# Mutational analysis of a minibinder against a DUF4440 domain-containing protein

The target, a DUF4440 domain-containing protein from Actinomycetes, has the sequence: MTDRDYTLVTDIEKHQEAFGIAFNSGDAAAVNAMYTEDAVGVWEPGNPLRGQPRRDYLVEFLKVRKPSVEAVVRQQLVVGRTAQLVVEWQMDLLDENGEPESLEGVAIDVLHQGEDGYWRYVVDNPFGVSGPWAAEDTEDTGDTGDTDRT

The starting design is a helical minibinder of 94 residues: SSELEELLEEVFRVWVGGVDRESIEQLAREFLRQVREAIKRNPDKKDKIEEIEDRVEELLDEAENDPDLSDDRLERVIIDLIILIMKLIRIIQQ

Co-folded model of the target and the binder:
Amino acid sequence: MTDRDYTLVTDIEKHQEAFGIAFNSGDAAAVNAMYTEDAVGVWEPGNPLRGQPRRDYLVEFLKVRKPSVEAVVRQQLVVGRTAQLVVEWQMDLLDENGEPESLEGVAIDVLHQGEDGYWRYVVDNPFGVSGPWAAEDTEDTGDTGDTDRT
Amino acid sequence: SSELEELLEEVFRVWVGGVDRESIEQLAREFLRQVREAIKRNPDKKDKIEEIEDRVEELLDEAENDPDLSDDRLERVIIDLIILIMKLIRIIQQ
């Protein structure tokens, strides 16, 4: 049994637990492996990130904010090799002054099962009921690895 | 099993194979057709499905009429299509 058993899963029902273990370990490489190459992270409103900026954001976030997440999958929809998870989560982390703070949200995430059988994020949308797409409709595509929508 | 599932897999094939404007327009038109069919089949959910219809019409209008869509914007439209397709499936299955 290797450390990678909780990083990549073939059973969508095991994904959220495996993600939590990797995320809470602070192992950015393990966490980034759970995303497809083209995956989008909507981690700030109006500023979806993809590619290297997305991977770099996660490295910095884990290193600096030192988060610990707890999450419950409230809904799961699987259609062929695509899944949507509605995830209620709570996170303890450090603020910009190094003081404890808490965040919470309801994510609406999309995953796809690749040819290798593993489920990976395609869209990581931790504030999924917010309007990050709507913010991009105002043409603020962002200067820091942003999108052209919401 | 459904036309929507087949459309989802086609969207992923287009994404992996390289997104271009013509492919996005074709995907959006096919999805719009299925959204409209879903409205007819699900009158009790009409208001929710019409919200999806409005968003797909906006995406299609952008794809058809913005001559300078960036590759980043094209990729963003494909992500929006995936999200909207999944949302429609969820509504229909309620």
């Amino acid at each position: 049994m290797t450390d990678r058993d909780y990083t990549l899963v073939t059973d969508i029902e095991k994904h959220q637990e495996a993600f939590g273990i990797a995320f809470n370990s602070g192992d950015a490489a393990a966490v980034n492996a759970m995303y497809t190459e083209d995956a989008v992270g909507v981690w700030e409103p109006g500023n979806p990130l993809r590619g290297q900026p997305r991977r770099d954001y996660l490295v910095e976030f884990l290193k600096v904010r030192k988060p610990s997440v707890e999450a419950v999958v409230r809904q799961q929809l699987v259609v062929g090799r695509t899944a949507q998870l509605v995830v209620e989560w709570q996170m303890d982390l450090l603020d910009e002054n190094g003081e404890p703070e808490s965040l919470e949200g309801v994510a609406i995430d999309v995953l796809h099962q690749g040819e290798d059988g593993y489920w990976r994020y395609v869209v990581d949308n931790p504030f999924g009921v917010s309007g990050p797409w709507a913010a991009e409709d105002t043409e603020d595509t962002g200067d820091t690895g942003d999108t052209d929508r919401t | 099993s459904s036309e929507l599932e087949e459309l989802l897999e086609e969207v992923f094939r287009v994404w992996v194979g390289g997104v271009d404007r013509e492919s996005i327009e074709q995907l959006a038109r096919e999805f719009l057709r299925q959204v409209r069919e879903a409205i007819k089949r699900n009158p009790d959910k009409k208001d929710k499905i019409e919200e999806i219809e409005d968003r797909v019409e906006e995406l299609l209008d952008e794809a058809e009429n913005d001559p300078d869509l960036s590759d980043d914007r094209l990729e963003r439209v494909i992500i929006d299509l995936i999200i909207l397709i999944m949302k429609l499936i969820r509504i229909i299955q309620q």

The site spans several target strands and their neighbouring loops. Binder helix 1 lies against target Val79, Thr82, His112 and Val122, while helix 4 reaches from target Pro48 and Arg50 to Leu77 and Gln84. All structures and effects described here come from computational prediction, not from experiment. Each mutant is built from, and compared with, the best binder so far, called the parent sequence.

## 1. L8Y, R73H and R76Q

Together, L8Y, R73H and R76Q are predicted to strongly disfavor complex formation. In the parent sequence, Leu8 rests against target Val79 and Thr82, Arg76 lies on target Pro48, and Arg73 has no stable partner. The mutant cannot be placed reliably on the target. Tyrosine may be too bulky for position 8, but the three effects cannot be separated.

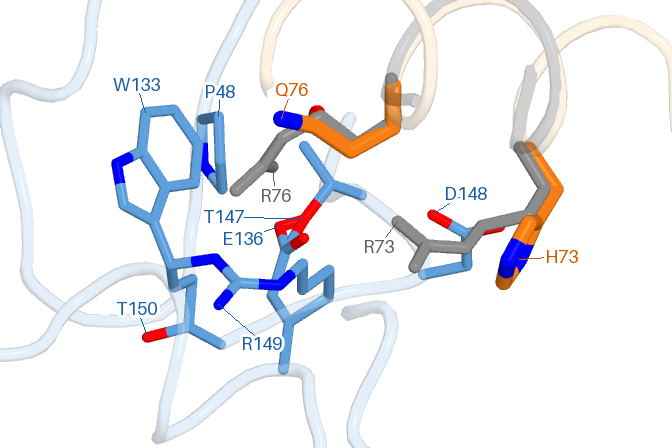
R76Q and R73H overlaid on the parent pose near target Pro48, Trp133 and Glu136, with old side chains in gray, new ones in orange and target residues in blue. Dashes in these pictures mark polar contacts in a single prediction; some don't hold up in repeat predictions, and the text doesn't count them.

## 2. F12S and R73H

What F12S and R73H do to predicted binding is weaken it greatly. Phe12 covers target Thr82, His112 and Val122, and the mutant has no dependable bound structure. A small, polar serine would probably leave this patch uncovered, although R73H, shared with mutant 1, may also contribute.

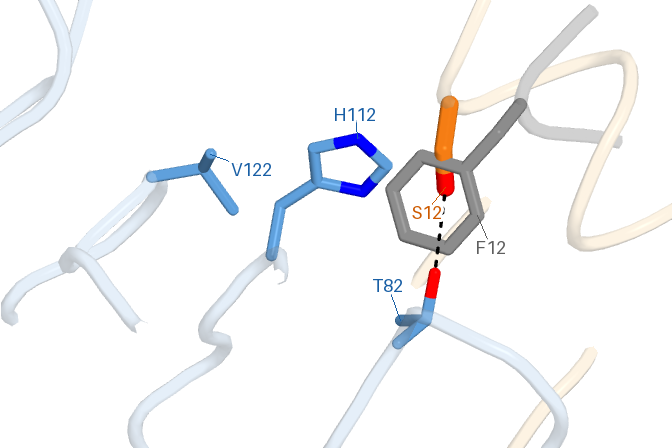
F12S beside target Thr82, His112 and Val122.

## 3. F12M, V16Q and M86F

With F12M, V16Q and M86F, the binder is predicted to grip the target better. Phe86 occupies the same patch as the methionine, formed by target Leu77, Val79, Thr82, Ala83 and Gln84, and its rigid ring may fill it more fully. Met12 retains only target Val122, and Gln16 grazes target His112. As the binder shifts, Trp15 trades target Asp38 for Val40, and Asp72 loses its salt bridge to target Arg50. No single mutation can be credited, and all three enter the parent sequence.

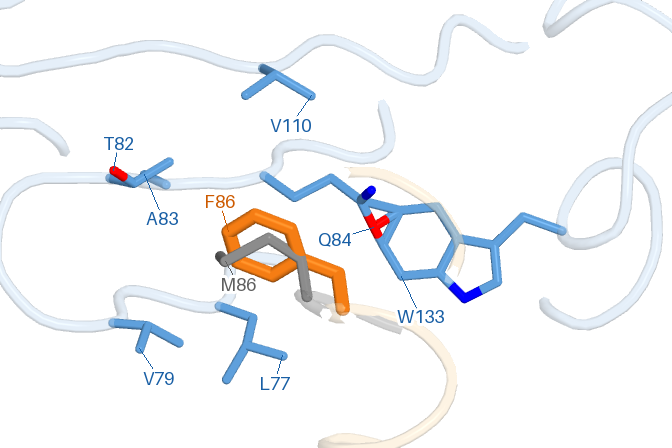
M86F among target Leu77, Val79, Thr82, Ala83 and Gln84.

## 4. K87P

With K87P, modelled binding comes out about equal to that of the parent sequence. Proline keeps the lysine's contact with target Trp133 but cannot form its salt bridge to target Glu136. Elsewhere, the backbone of Ile83 gains a hydrogen bond to target Gln84, and Ile89 leaves target Val79. The salt bridge appears dispensable, but the mutation brings no gain and is not retained.

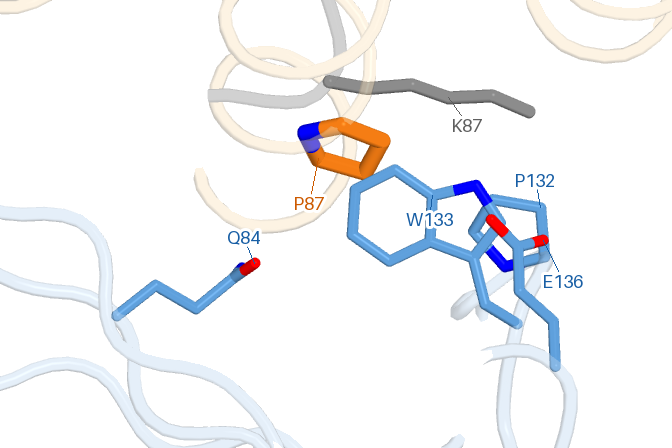
K87P near target Trp133 and Glu136.

## 5. R76Y and F86Y

For R76Y with F86Y, predicted binding worsens sharply. No credible complex remains to replace the contacts of Arg76 with target Pro48 and of Phe86 with the patch around target Leu77. The added hydroxyl at position 86 may be costly to bury, though the loss of Arg76 could also be responsible.

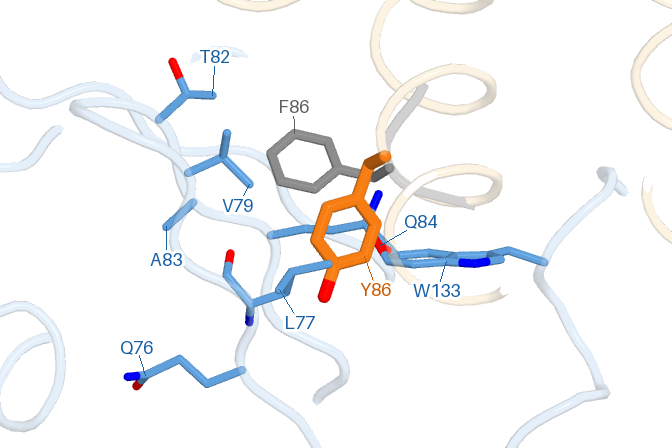
F86Y overlaid on the parent pose among target Leu77, Val79, Thr82 and Gln84.

## 6. E5L, I79L and I89V

Per the model, binding after E5L, I79L and I89V moves steeply downward. In the parent sequence, Glu5 touches target Val79, Ile79 sits on target Val40 and Val123, and Ile89 meets target Leu77 and Val79. The mutant's position is unresolved. Two of the changes are conservative, so exact side-chain shape may matter, but the contacts do not identify the cause.

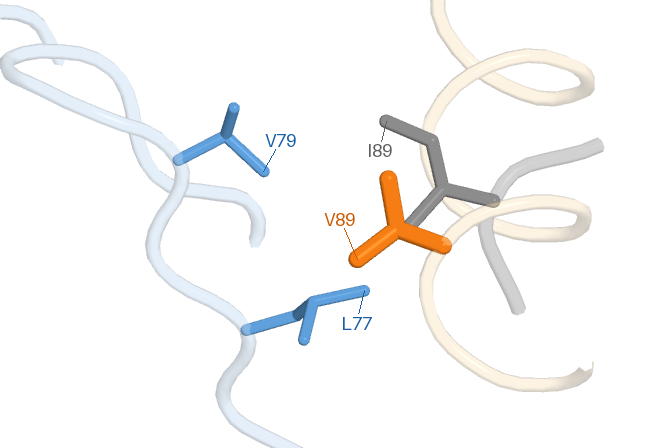
I89V next to target Leu77 and Val79.

## 7. L8W

In the prediction, L8W seems to heavily disfavor complex formation. Leucine fits against target Val79 and Thr82, whereas tryptophan yields no trustworthy binding mode. Because this mutation stands alone, the loss belongs to position 8, where the large indole ring probably lacks room.

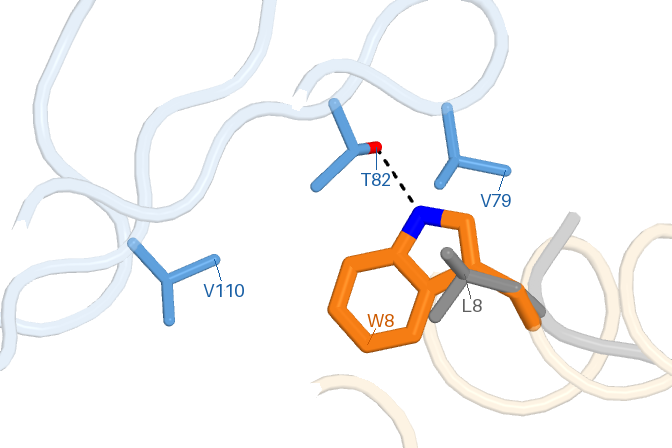
L8W beside target Val79, Thr82 and Val110.

## 8. L8F, K87I and Q93I

The computed effect of L8F, K87I and Q93I is to weaken binding severely. The parent sequence has Leu8 on target Val79 and Thr82, Lys87 on target Trp133 and Glu136, and Gln93 just reaching target Leu77. The mutant finds no settled placement. Since position 87 tolerates proline and position 8 rejects tryptophan, the new aromatic ring is the likeliest cause.

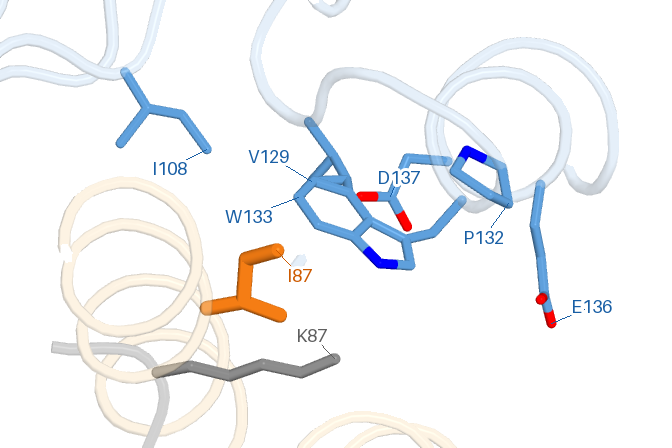
K87I near target Trp133 and Glu136.

## 9. L8E, D72E and I82P

With L8E, D72E and I82P, the binder is expected to grip the target far worse. Its bound arrangement becomes uncertain. Glu8 would bring a charge against target Val79, and proline could distort helix 4 where Ile82 meets target Val110. Either might suffice, while Asp72 has no lasting contact to lose.

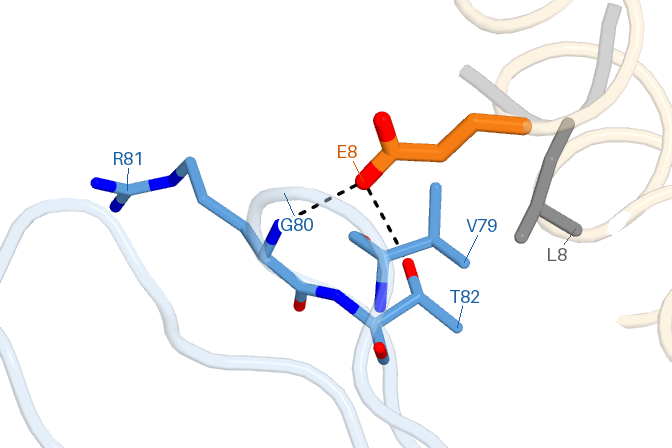
L8E beside target Val79, Arg81 and Thr82.

## 10. W15I, I79Q and F86E

With W15I, I79Q and F86E, predicted binding comes out much weaker than for the parent sequence. No well-defined complex emerges. The mutations shrink the side chain on target Val40 and Val122, put an amide against target Val40 and Val123, and introduce a charge beside target Leu77. The combined loss of nonpolar surface is a plausible explanation.

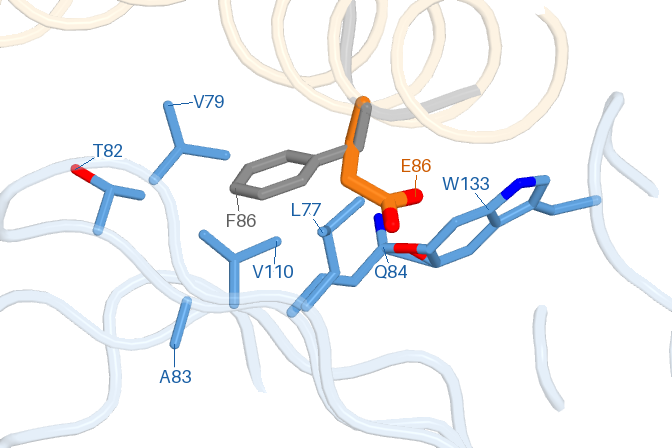
F86E overlaid on the parent pose among target Leu77, Val79, Thr82 and Gln84.

## 11. L84A and F86L

For L84A with F86L, computed binding worsens. Binder position 84 makes no consistent target contact before or after. Leu86 keeps target Thr82 and Gln84 and reaches Val110, but gives up Leu77, Val79 and Ala83. Trp15 also gains target Val123. Leucine probably covers too little of the patch, although Ala84 could affect the binder's own packing.

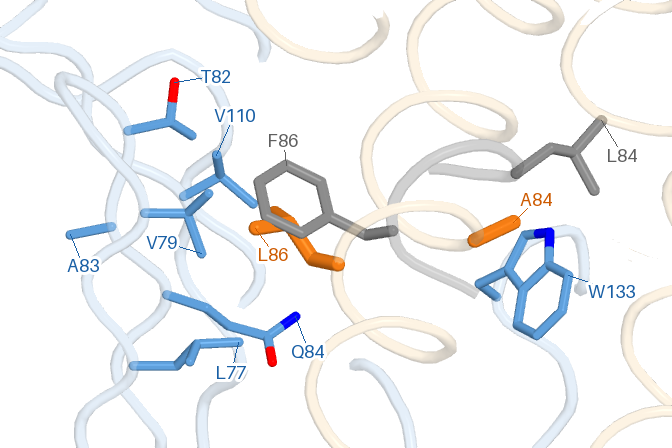
F86L and L84A with target Leu77, Val79, Thr82, Gln84 and Val110.

## 12. E51P and I83Q

Per the model, binding after E51P and I83Q moves strongly upward. Position 51, in helix 3, stays away from the target. Ile83 only brushes target Gln84, while Gln83 also lightly touches target Ile108, Asn125 and Trp133, a partly polar setting that may suit an amide. In helix 1, Glu5 gains target Gly80, and Glu9 forms a salt bridge to target Arg81 and a hydrogen bond to target His112. The light contacts at position 83 hardly explain so large a gain, and Pro51 may act indirectly. Both mutations join the parent sequence.

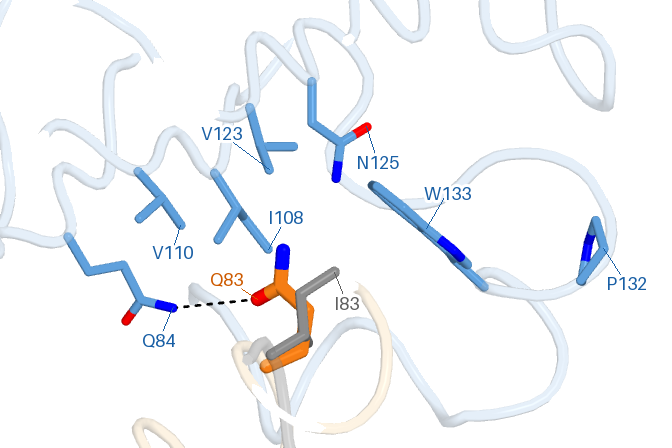
I83Q among target Gln84, Ile108, Asn125 and Trp133.

## 13. E9G and I79F

Relative to the parent sequence, E9G and I79F are predicted to disfavor complex formation. Glycine loses all of Glu9's interactions with target Arg81 and His112, and may loosen the helix. Phe79 keeps target Val123 and Trp133 but exchanges Val40 for Pro132. Met12 gains target Thr82, while Trp15 loses a hydrogen bond to the backbone of target Asp38. The lost polar contacts may account for the decline, though neither mutation is isolated.

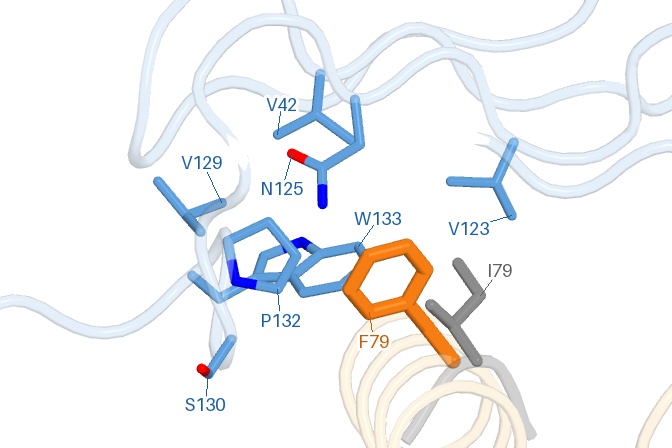
I79F near target Val123, Pro132 and Trp133.

## 14. E75Q, K87H and I89F

What E75Q, K87H and I89F do to modelled binding is leave it essentially as is. Gln75 still lies against target Arg50, but without the salt bridge. His87 drops the lysine's contact with target Asp140, and Phe89 meets target Leu77 and Val79 as isoleucine does. Glu9 also loses its salt bridge to target Arg81. These charge pairs seem to add little, unless another change offsets their loss. The parent sequence stands.

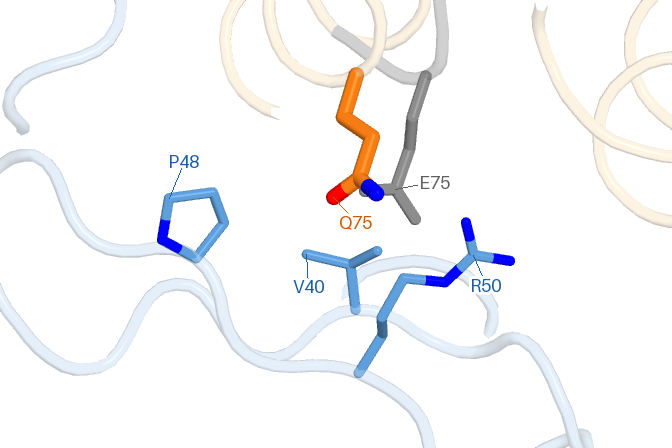
E75Q beside target Val40, Pro48 and Arg50.

## 15. D72N

With D72N, the binder is predicted to grip the target better. Asp72 has no persistent partner, whereas Asn72 settles on target Pro48, perhaps because a neutral amide is easier to bury there than a carboxylate. The binder also repositions. The backbone of Trp15 hydrogen-bonds to target Arg50, Glu75 shifts its packing from target Arg50 to Pro48, Gln83 closes on target Ile108, and Ile79 leaves target Val40. D72N is carried forward.

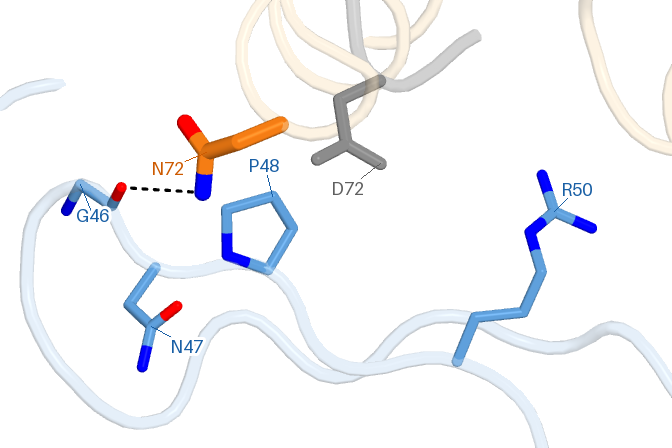
D72N near target Gly46, Asn47, Pro48 and Arg50.

## 16. E75Y and I79P

With E75Y and I79P, predicted binding comes out weaker than for the parent sequence. Tyr75 lies against target Arg50 but forfeits the glutamate's salt bridge and its contact with target Pro48. Pro79 keeps target Val123 and adds Trp133. The binder moves, and Trp15 loses its hydrogen bond to target Arg50, while Gln83 exchanges packing on target Ile108 for a hydrogen bond to Gln84. Undoing contacts gained with D72N may explain the result.

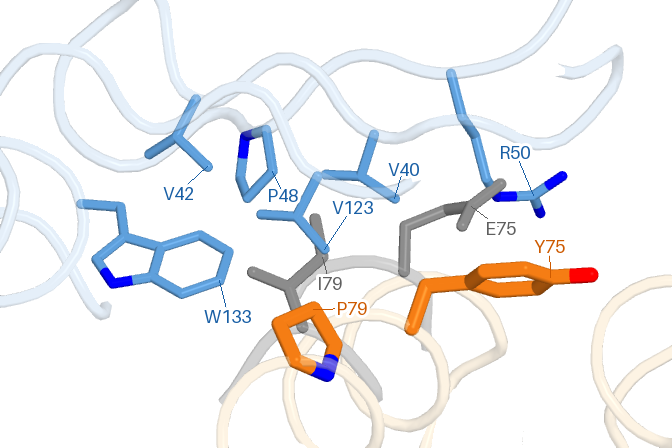
I79P and E75Y with target Pro48, Arg50, Val123 and Trp133.

## The resulting design

The best design overall is mutant 15, which carries F12M, V16Q, E51P, D72N, I83Q and M86F and is predicted to bind far better than the starting design.

Its sequence is: SSELEELLEEVMRVWQGGVDRESIEQLAREFLRQVREAIKRNPDKKDKIEPIEDRVEELLDEAENDPDLSDNRLERVIIDLIQLIFKLIRIIQQ

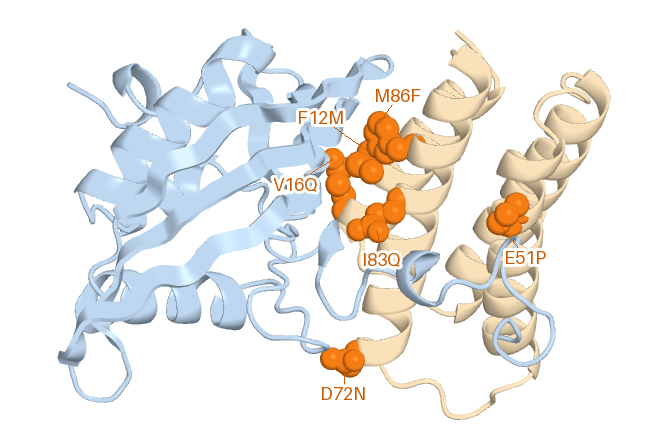
The whole final complex, with the target in pale blue, the binder in pale orange and side chains that differ from the start as orange spheres.

## What the target asks of a binder

The predictions favor a nonpolar centre around target Leu77, Val79 and Thr82, covered by the binder's Leu8, Phe86 and Ile89. Position 8 does best with leucine and position 86 with phenylalanine, while position 89 appears to accept either isoleucine or phenylalanine. The favored design extends this surface with Met12 and Trp15 on target Val122, Ile79 on target Val123 and Ile82 on target Val110.

Around this centre, the predictions favor neutral amides, with Asn72 on target Pro48 and, less certainly, Gln83 on target Ile108, which arrives together with Pro51. Glu9 hydrogen-bonds to target His112, and the unvaried Arg90 to target Gln75 and Gln84. Salt bridges from positions 75 and 87 appear less important.

The clearest substitution to avoid is tryptophan at position 8. Combined mutations also argue against other aromatics or a charge there, serine at 12, leucine, tyrosine or glutamate at 86, and replacing Ile79, although none of these is tested alone.